User: The target is a PIN family toxin from a Roseomonas genomospecies 6 toxin-antitoxin system, possibly just one domain of it. How can a small helical binder cover exposed hydrophobic side chains while accommodating the charges beside them?

Target: MMDQILIDACLTPRLVAVAKARGVDATHVSFMGRAREADWDLMPFILGNDYVFVTNNRKDFLKEYAKQEIHNGLIIVIPQGEREDQEKHFTAALDFIEPLDDLVNKLVEVLEDGSVRMRDWTKDDHDPDYVYEPPKPGR

Starting binder: SRRMTKEEVYDQFVRDMFALHRRFQRRRAEVGGDPEALEALEAEYRAEQREILARFQRNLARA

The two are predicted to dock like this:
């Protein structure tokens, strides 16, 4: 892989540095050259530029991507955390996708336990009842 | 001359990128709608991003 990664505003821009240090082409919504369009529609921008999109906002983007016949990949970082945790989880996602040719129509999720999983996620291939159950707190 | 920590190297990269972005936005607003001027400005922006990246990589290797 591969295609350019776009990192959502809910995640630290430091993730661009993490990707760049590994030779991965990435940017952050805060660094886009679209300052004059304050309320620009993110989904048409993502899709029109074939970005692999990375976000922590699972609910909204699972819903938005379930409307698409084709997309270039969605990466969801499920765990909450400060920038060090975000860097760790994003690195896990990068490790997972590195051997892949593309993420066309794929959903990649970094889970609370740090593992990464992938499935199909489109208009024709999604599960509206799909639920992530986080690991139980402390035993 | 003090050696930067890895955290400082990452923080400097982010600060440099935001500063560049603010300069780009300001200059883009001044250009108006001239397509040739906008294209030149965007090329300059990409070149400066590459310079920030190169500095980041050098600093990271030394941290």
């Amino acid at each position: 892989m591969m295609d350019q990664i776009l990192i959502d505003a809910c995640l630290t821009p430091r993730l661009v540095a993490v990707a760049k240090a590994r030779g991965v082409d990435a940017t952050h919504v805060s660094f886009m050259g679209r300052a004059r369009e304050a309320d620009w529609d993110l989904m048409p921008f993502i899709l029109g530029n074939d970005y692999v999109f990375v976000t922590n906002n699972r609910k909204d983007f699972l819903k938005e991507y379930a409307k698409q016949e084709i997309h270039n990949g969605l990466i969801i970082v499920i765990p909450q955390g400060e920038r060090e945790d975000q860097e760790k989880h994003f690195t896990a996602a990068l490790d997972f996708i590195e051997p892949l040719d593309d993420l066309v129509n794929k959903l990649v999720e970094v889970l609370e336990d740090g593992s990464v999983r992938m499935r199909d996620w489109t208009k024709d291939d999604h599960d509206p009842d799909y639920v992530y159950e986080p690991p139980k707190p402390g035993r | 001359s003090r050696r930067m920590t890895k955290e400082e190297v990452y923080d400097q990269f982010v600060r440099d990128m935001f500063a560049l972005h603010r300069r780009f936005q300001r200059r883009r607003a001044e250009v108006g709608g001239d397509p040739e001027a906008l294209e030149a400005l965007e090329a300059e922006y990409r070149a400066e991003q590459r310079e920030i990246l190169a500095r980041f990589q050098r600093n990271l290797a030394r941290a």

Expert: It needs to match both shape and charge, since burying an unpartnered charge is costly. The structures here are computed, and every effect comes from comparing predicted interfaces, not from measurement. The starting binder, which the model cannot place reliably, is the first reference against which candidates are judged.

User: What happens on swapping the binder's aspartate 11 to asparagine?

Expert: The candidate is a poorer predicted binder. The swap removes a negative charge from the first helix, but neither version has a trustworthy pose, so contacts cannot explain the result.

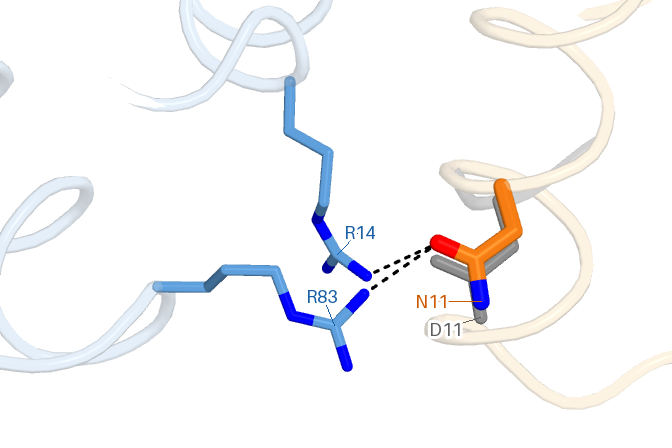
Aspartate 11 to asparagine, with the old side chain gray, the new one orange, and target Arg14 and Arg83 blue. In every panel, a dashed line is a polar contact in that particular model; the discussion ignores those that don't recur across predictions.

User: And glutamate 30 to methionine?

Expert: Predicted binding is essentially unchanged. This first-helix position trades charge for hydrophobicity, and the binder's placement stays uncertain.

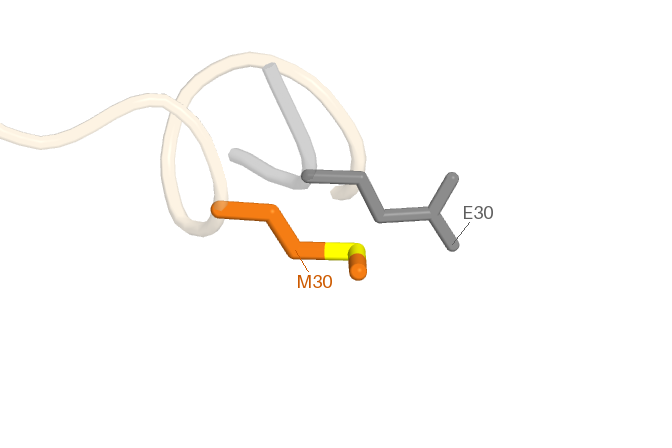
Glutamate 30 to methionine, with no target residue close enough to draw.

User: What about glutamate 7 to methionine together with aspartate 11 to asparagine?

Expert: The pair underperforms in silico. Both swaps remove acids from the first helix, and no dependable pose emerges. Asn11 is unfavorable alone, so Met7 cannot be singled out for blame.

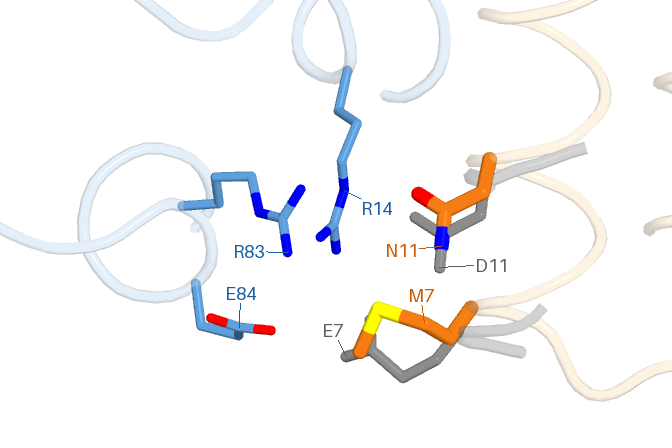
Glutamate 7 to methionine and aspartate 11 to asparagine, with target Arg14, Arg83 and Glu84.

User: How does methionine 17 to lysine fare?

Expert: It is predicted to impair binding. A charge replaces a hydrophobic side chain midway along the first helix, though without a settled pose the cause remains open.

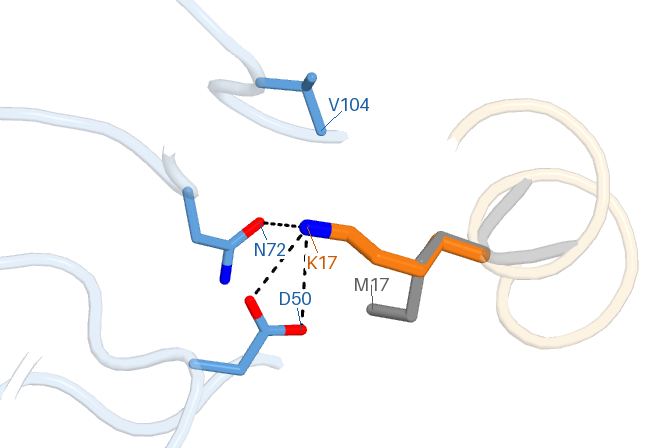
Methionine 17 to lysine, with the old binder laid onto the new pose beside target Asp50, Asn72 and Val104.

User: And phenylalanine 24 to tyrosine?

Expert: The swap is predicted to be tolerated, with no real gain. Adding a hydroxyl to this first-helix ring leaves the docking unresolved.

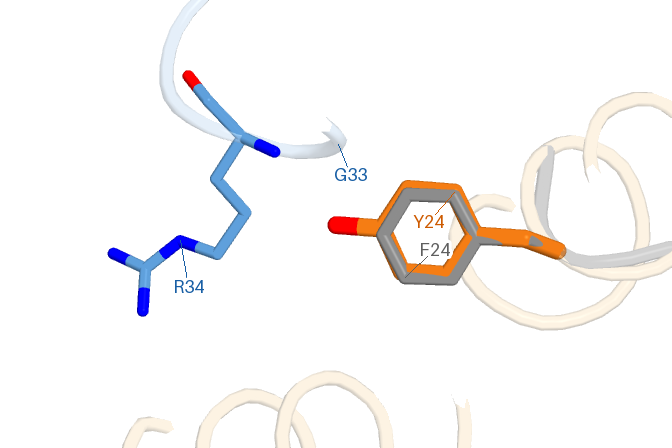
Phenylalanine 24 to tyrosine, with the old binder laid onto the new pose beside target Gly33 and Arg34.

User: What does histidine 21 to glutamine do?

Expert: It makes a better predicted binder, which becomes the reference. The model now finds a credible pose, with Gln21 on the first helix just grazing target Ser30. So light a contact hardly explains the gain; perhaps the histidine ring fits poorly here.

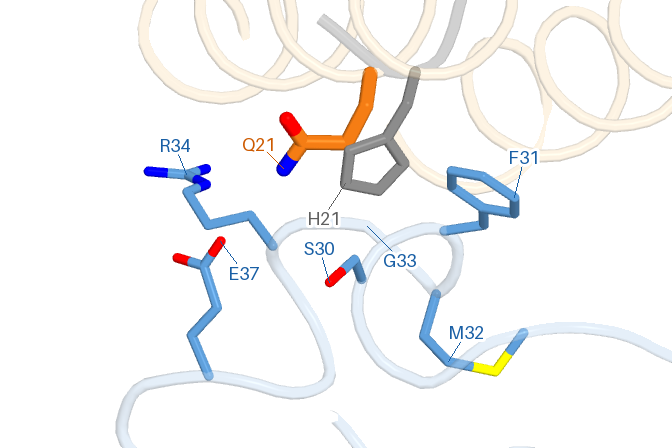
Histidine 21 to glutamine, with target Ser30, Phe31, Met32, Gly33, Arg34 and Glu37.

User: What about leucine 53 to glutamate?

Expert: This is predicted to improve binding greatly, and it is carried forward. On the second helix, Leu53 rests against target Lys20. Glu53 keeps that packing and adds a salt bridge, plausibly because it complements both the lysine's hydrocarbon stem and its charged tip. The gain comes even though binder Phe24 leaves target Gly33 and binder Gln49 loses its hydrogen bond to the target's Phe31 backbone.

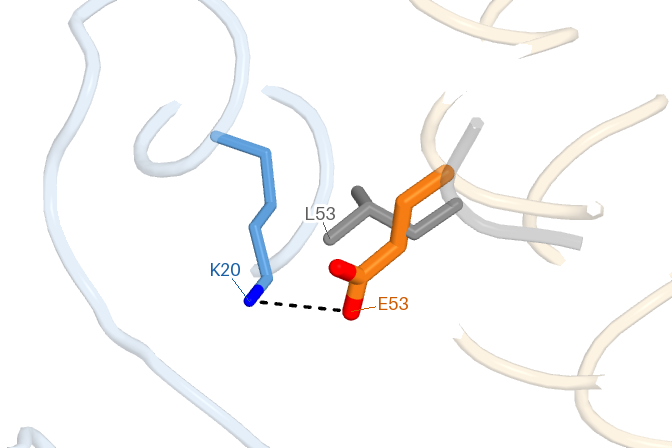
Leucine 53 to glutamate, with target Lys20.

User: And phenylalanine 56 to leucine?

Expert: The candidate is less likely to bind, by the model. Phe56, on the second helix, covers target Ala17, Lys20 and Ala21, whereas leucine misses Ala21. Binder Glu7 also loses its backbone hydrogen bond with target Arg14. A broad ring probably covers these small alanines better.

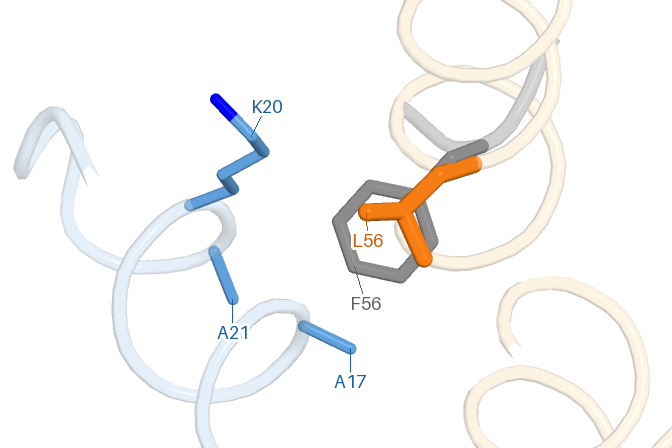
Phenylalanine 56 to leucine, with target Ala17, Lys20 and Ala21.

User: How about phenylalanine 13 to glycine?

Expert: That is predicted to be severely damaging. Phe13 lies against target Val16 and Ala17, and with glycine the model can no longer place the binder reliably. Lost hydrophobic packing and a looser first helix could both contribute.

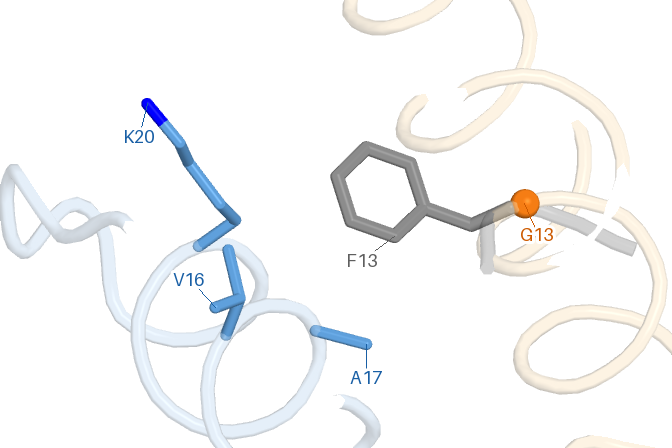
Phenylalanine 13 to glycine, with the variant laid onto the earlier pose beside target Val16, Ala17 and Lys20.

User: What comes of aspartate 11 to histidine?

Expert: A much poorer predicted binder. Asp11 forms salt bridges with target Arg14 and Arg83, while histidine only brushes Arg14. Binder Glu7 loses its backbone hydrogen bond with that arginine, although binder Phe24 regains target Gly33. Taken with the asparagine result, this suggests that the negative charge matters.

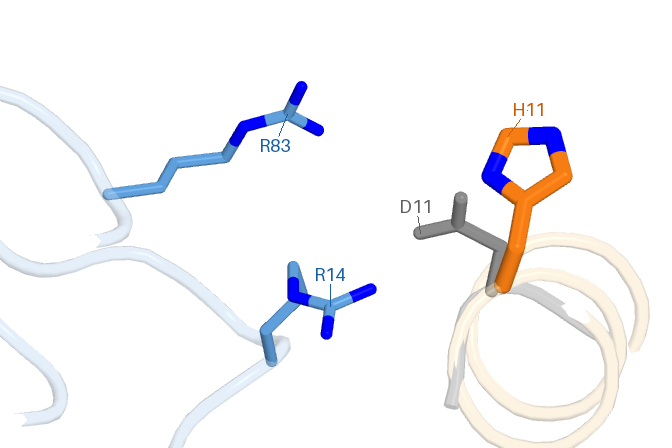
Aspartate 11 to histidine, with target Arg14 and Arg83.

User: And glutamine 21 to glutamate?

Expert: It performs about equally in silico, so the reference stays. Gln21 now sits against target Phe31. Glutamate keeps that contact and adds a hydrogen bond to the target's Gly33 backbone. The cost of taking a charge out of water may offset the new bond.

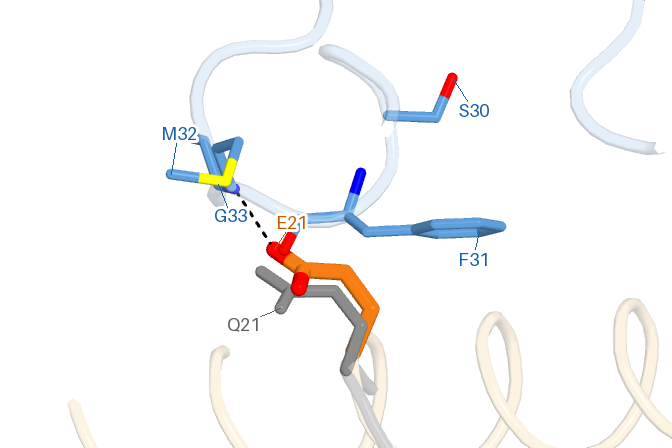
Glutamine 21 to glutamate, with target Ser30, Phe31, Met32 and Gly33.

User: What about phenylalanine 56 to methionine with leucine 60 to glycine?

Expert: Together they are predicted to impair binding heavily. Met56 keeps target Ala17 but gives up Lys20 and Ala21. Binder Leu60 also covers target Ala21, whereas glycine makes no lasting contact. Binder Glu7 again loses its backbone hydrogen bond with target Arg14. The second helix seems to lose much of its hydrophobic footing, though the two effects cannot be separated.

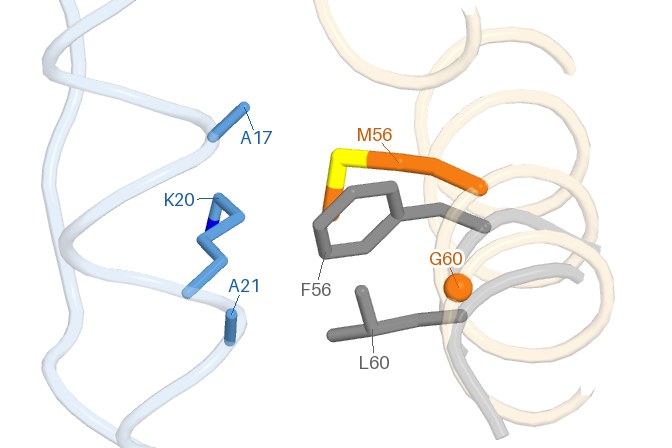
Phenylalanine 56 to methionine and leucine 60 to glycine, with target Ala17, Lys20 and Ala21.

User: And tyrosine 10 to isoleucine with glutamine 57 to serine?

Expert: This candidate underperforms in silico. Tyr10 spans target Arg14, Ala17, Val18 and Ala21, but isoleucine reaches only Arg14 and Ala17. Ser57 loses the hydrogen bond that Gln57 makes to the target's Lys20 backbone. Binder Phe56 also slips off target Lys20 and Ala21, and the backbone bond between binder Glu7 and target Arg14 disappears. Either shorter side chain could be responsible.

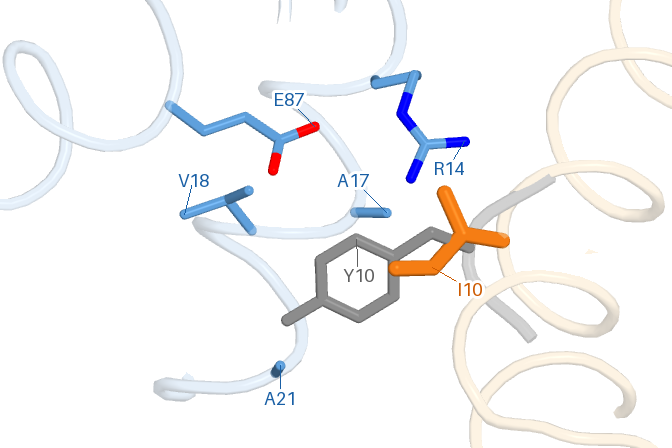
Tyrosine 10 to isoleucine, with target Arg14, Ala17, Val18, Ala21 and Glu87.

User: How does glutamate 7 to aspartate with glutamine 21 to alanine fare?

Expert: The combination is predicted to be advantageous, and both swaps enter the reference. Asp7 keeps the backbone hydrogen bond with target Arg14 and adds a salt bridge to it, while the binder's new Ala21 still packs against target Phe31. The shorter acid may place its charge better, and alanine favors helices, but neither swap is tested alone.

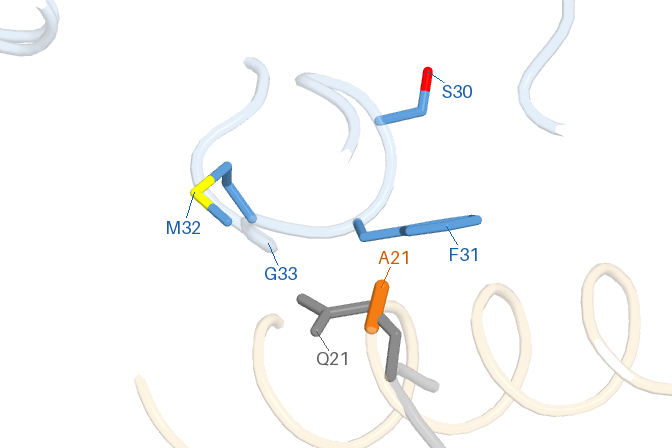
Glutamine 21 to alanine, with target Ser30, Phe31, Met32 and Gly33.

User: What about valine 14 to alanine with leucine 60 to phenylalanine?

Expert: The result is far less likely to bind, by the model. Binder Val14 nestles against target Pro13 and Arg14, whereas alanine only skims target Pro13 and Phe31. Phe60 retains the leucine's contact with target Ala21, and binder Phe13 gains target Lys20. A gap at position 14 is a plausible cause, but the bulkier Phe60 may contribute.

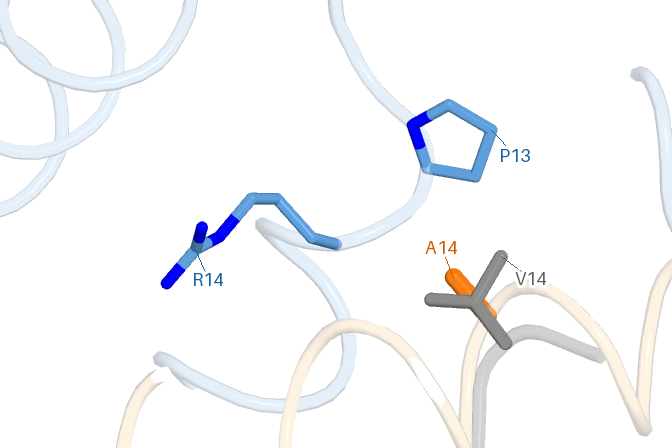
Valine 14 to alanine, with target Pro13 and Arg14.

User: And tyrosine 10 to phenylalanine?

Expert: The swap is predicted to be neutral, leaving the reference as it is. Here Tyr10 covers target Arg14, Ala17 and Val18; phenylalanine keeps these and also reaches target Ala21. The ring appears to do the work, with the hydroxyl dispensable.

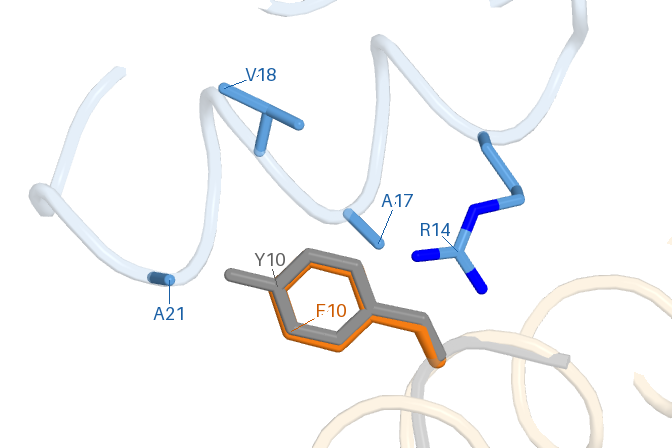
Tyrosine 10 to phenylalanine, with target Arg14, Ala17, Val18 and Ala21.

User: What does tyrosine 45 to glutamate do?

Expert: It is predicted to be highly damaging. Tyr45 reaches from the second helix to hydrogen-bond with the target's Phe31 backbone, and with glutamate no reliable pose remains. Glutamate is shorter and normally cannot donate a hydrogen bond, which may explain this, as may the loss of the ring's bulk.

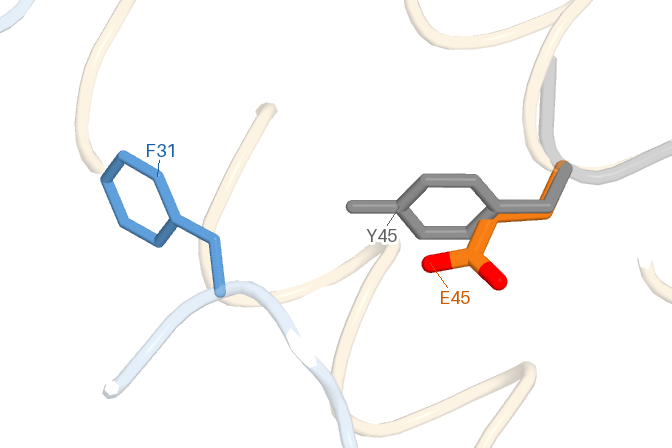
Tyrosine 45 to glutamate, with the variant laid onto the earlier pose beside target Phe31.

User: Which design comes out best overall?

Expert: The one carrying glutamate 7 to aspartate, histidine 21 to alanine and leucine 53 to glutamate. It is a far better predicted binder than the start, with a confidently modelled interface.

Its sequence: SRRMTKDEVYDQFVRDMFALARRFQRRRAEVGGDPEALEALEAEYRAEQREIEARFQRNLARA

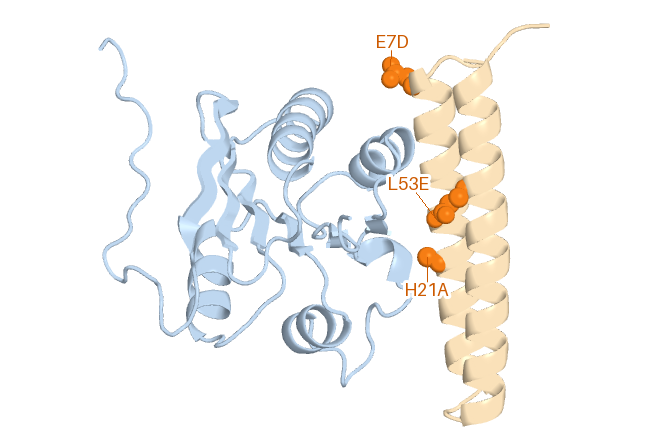
The final complex, target pale blue and binder pale orange, with side chains that differ from the start as orange spheres.

User: So what does this target want from a binder?

Expert: The predictions favor a hydrophobic face bordered by acids. Binder Asp7 and Asp11 meet target Arg14, Asp11 also meets target Arg83, and binder Glu53 pairs with target Lys20.

Between them, the model favors aromatic rings at binder positions 10, 13 and 56, with Val14 and Leu60 alongside, covering the target helix from Pro13 to Ala21. Binder Met17, Phe18 and Ala21 gather around target Phe31, and position 21 fares better with alanine, glutamine or glutamate than with histidine. Binder Tyr45 and Gln57 supply hydrogen bonds to the target's backbone.

The predictions argue against removing the charge at binder position 11, putting lysine at 17 or glutamate at 45, and shrinking the side chains that cover the target helix.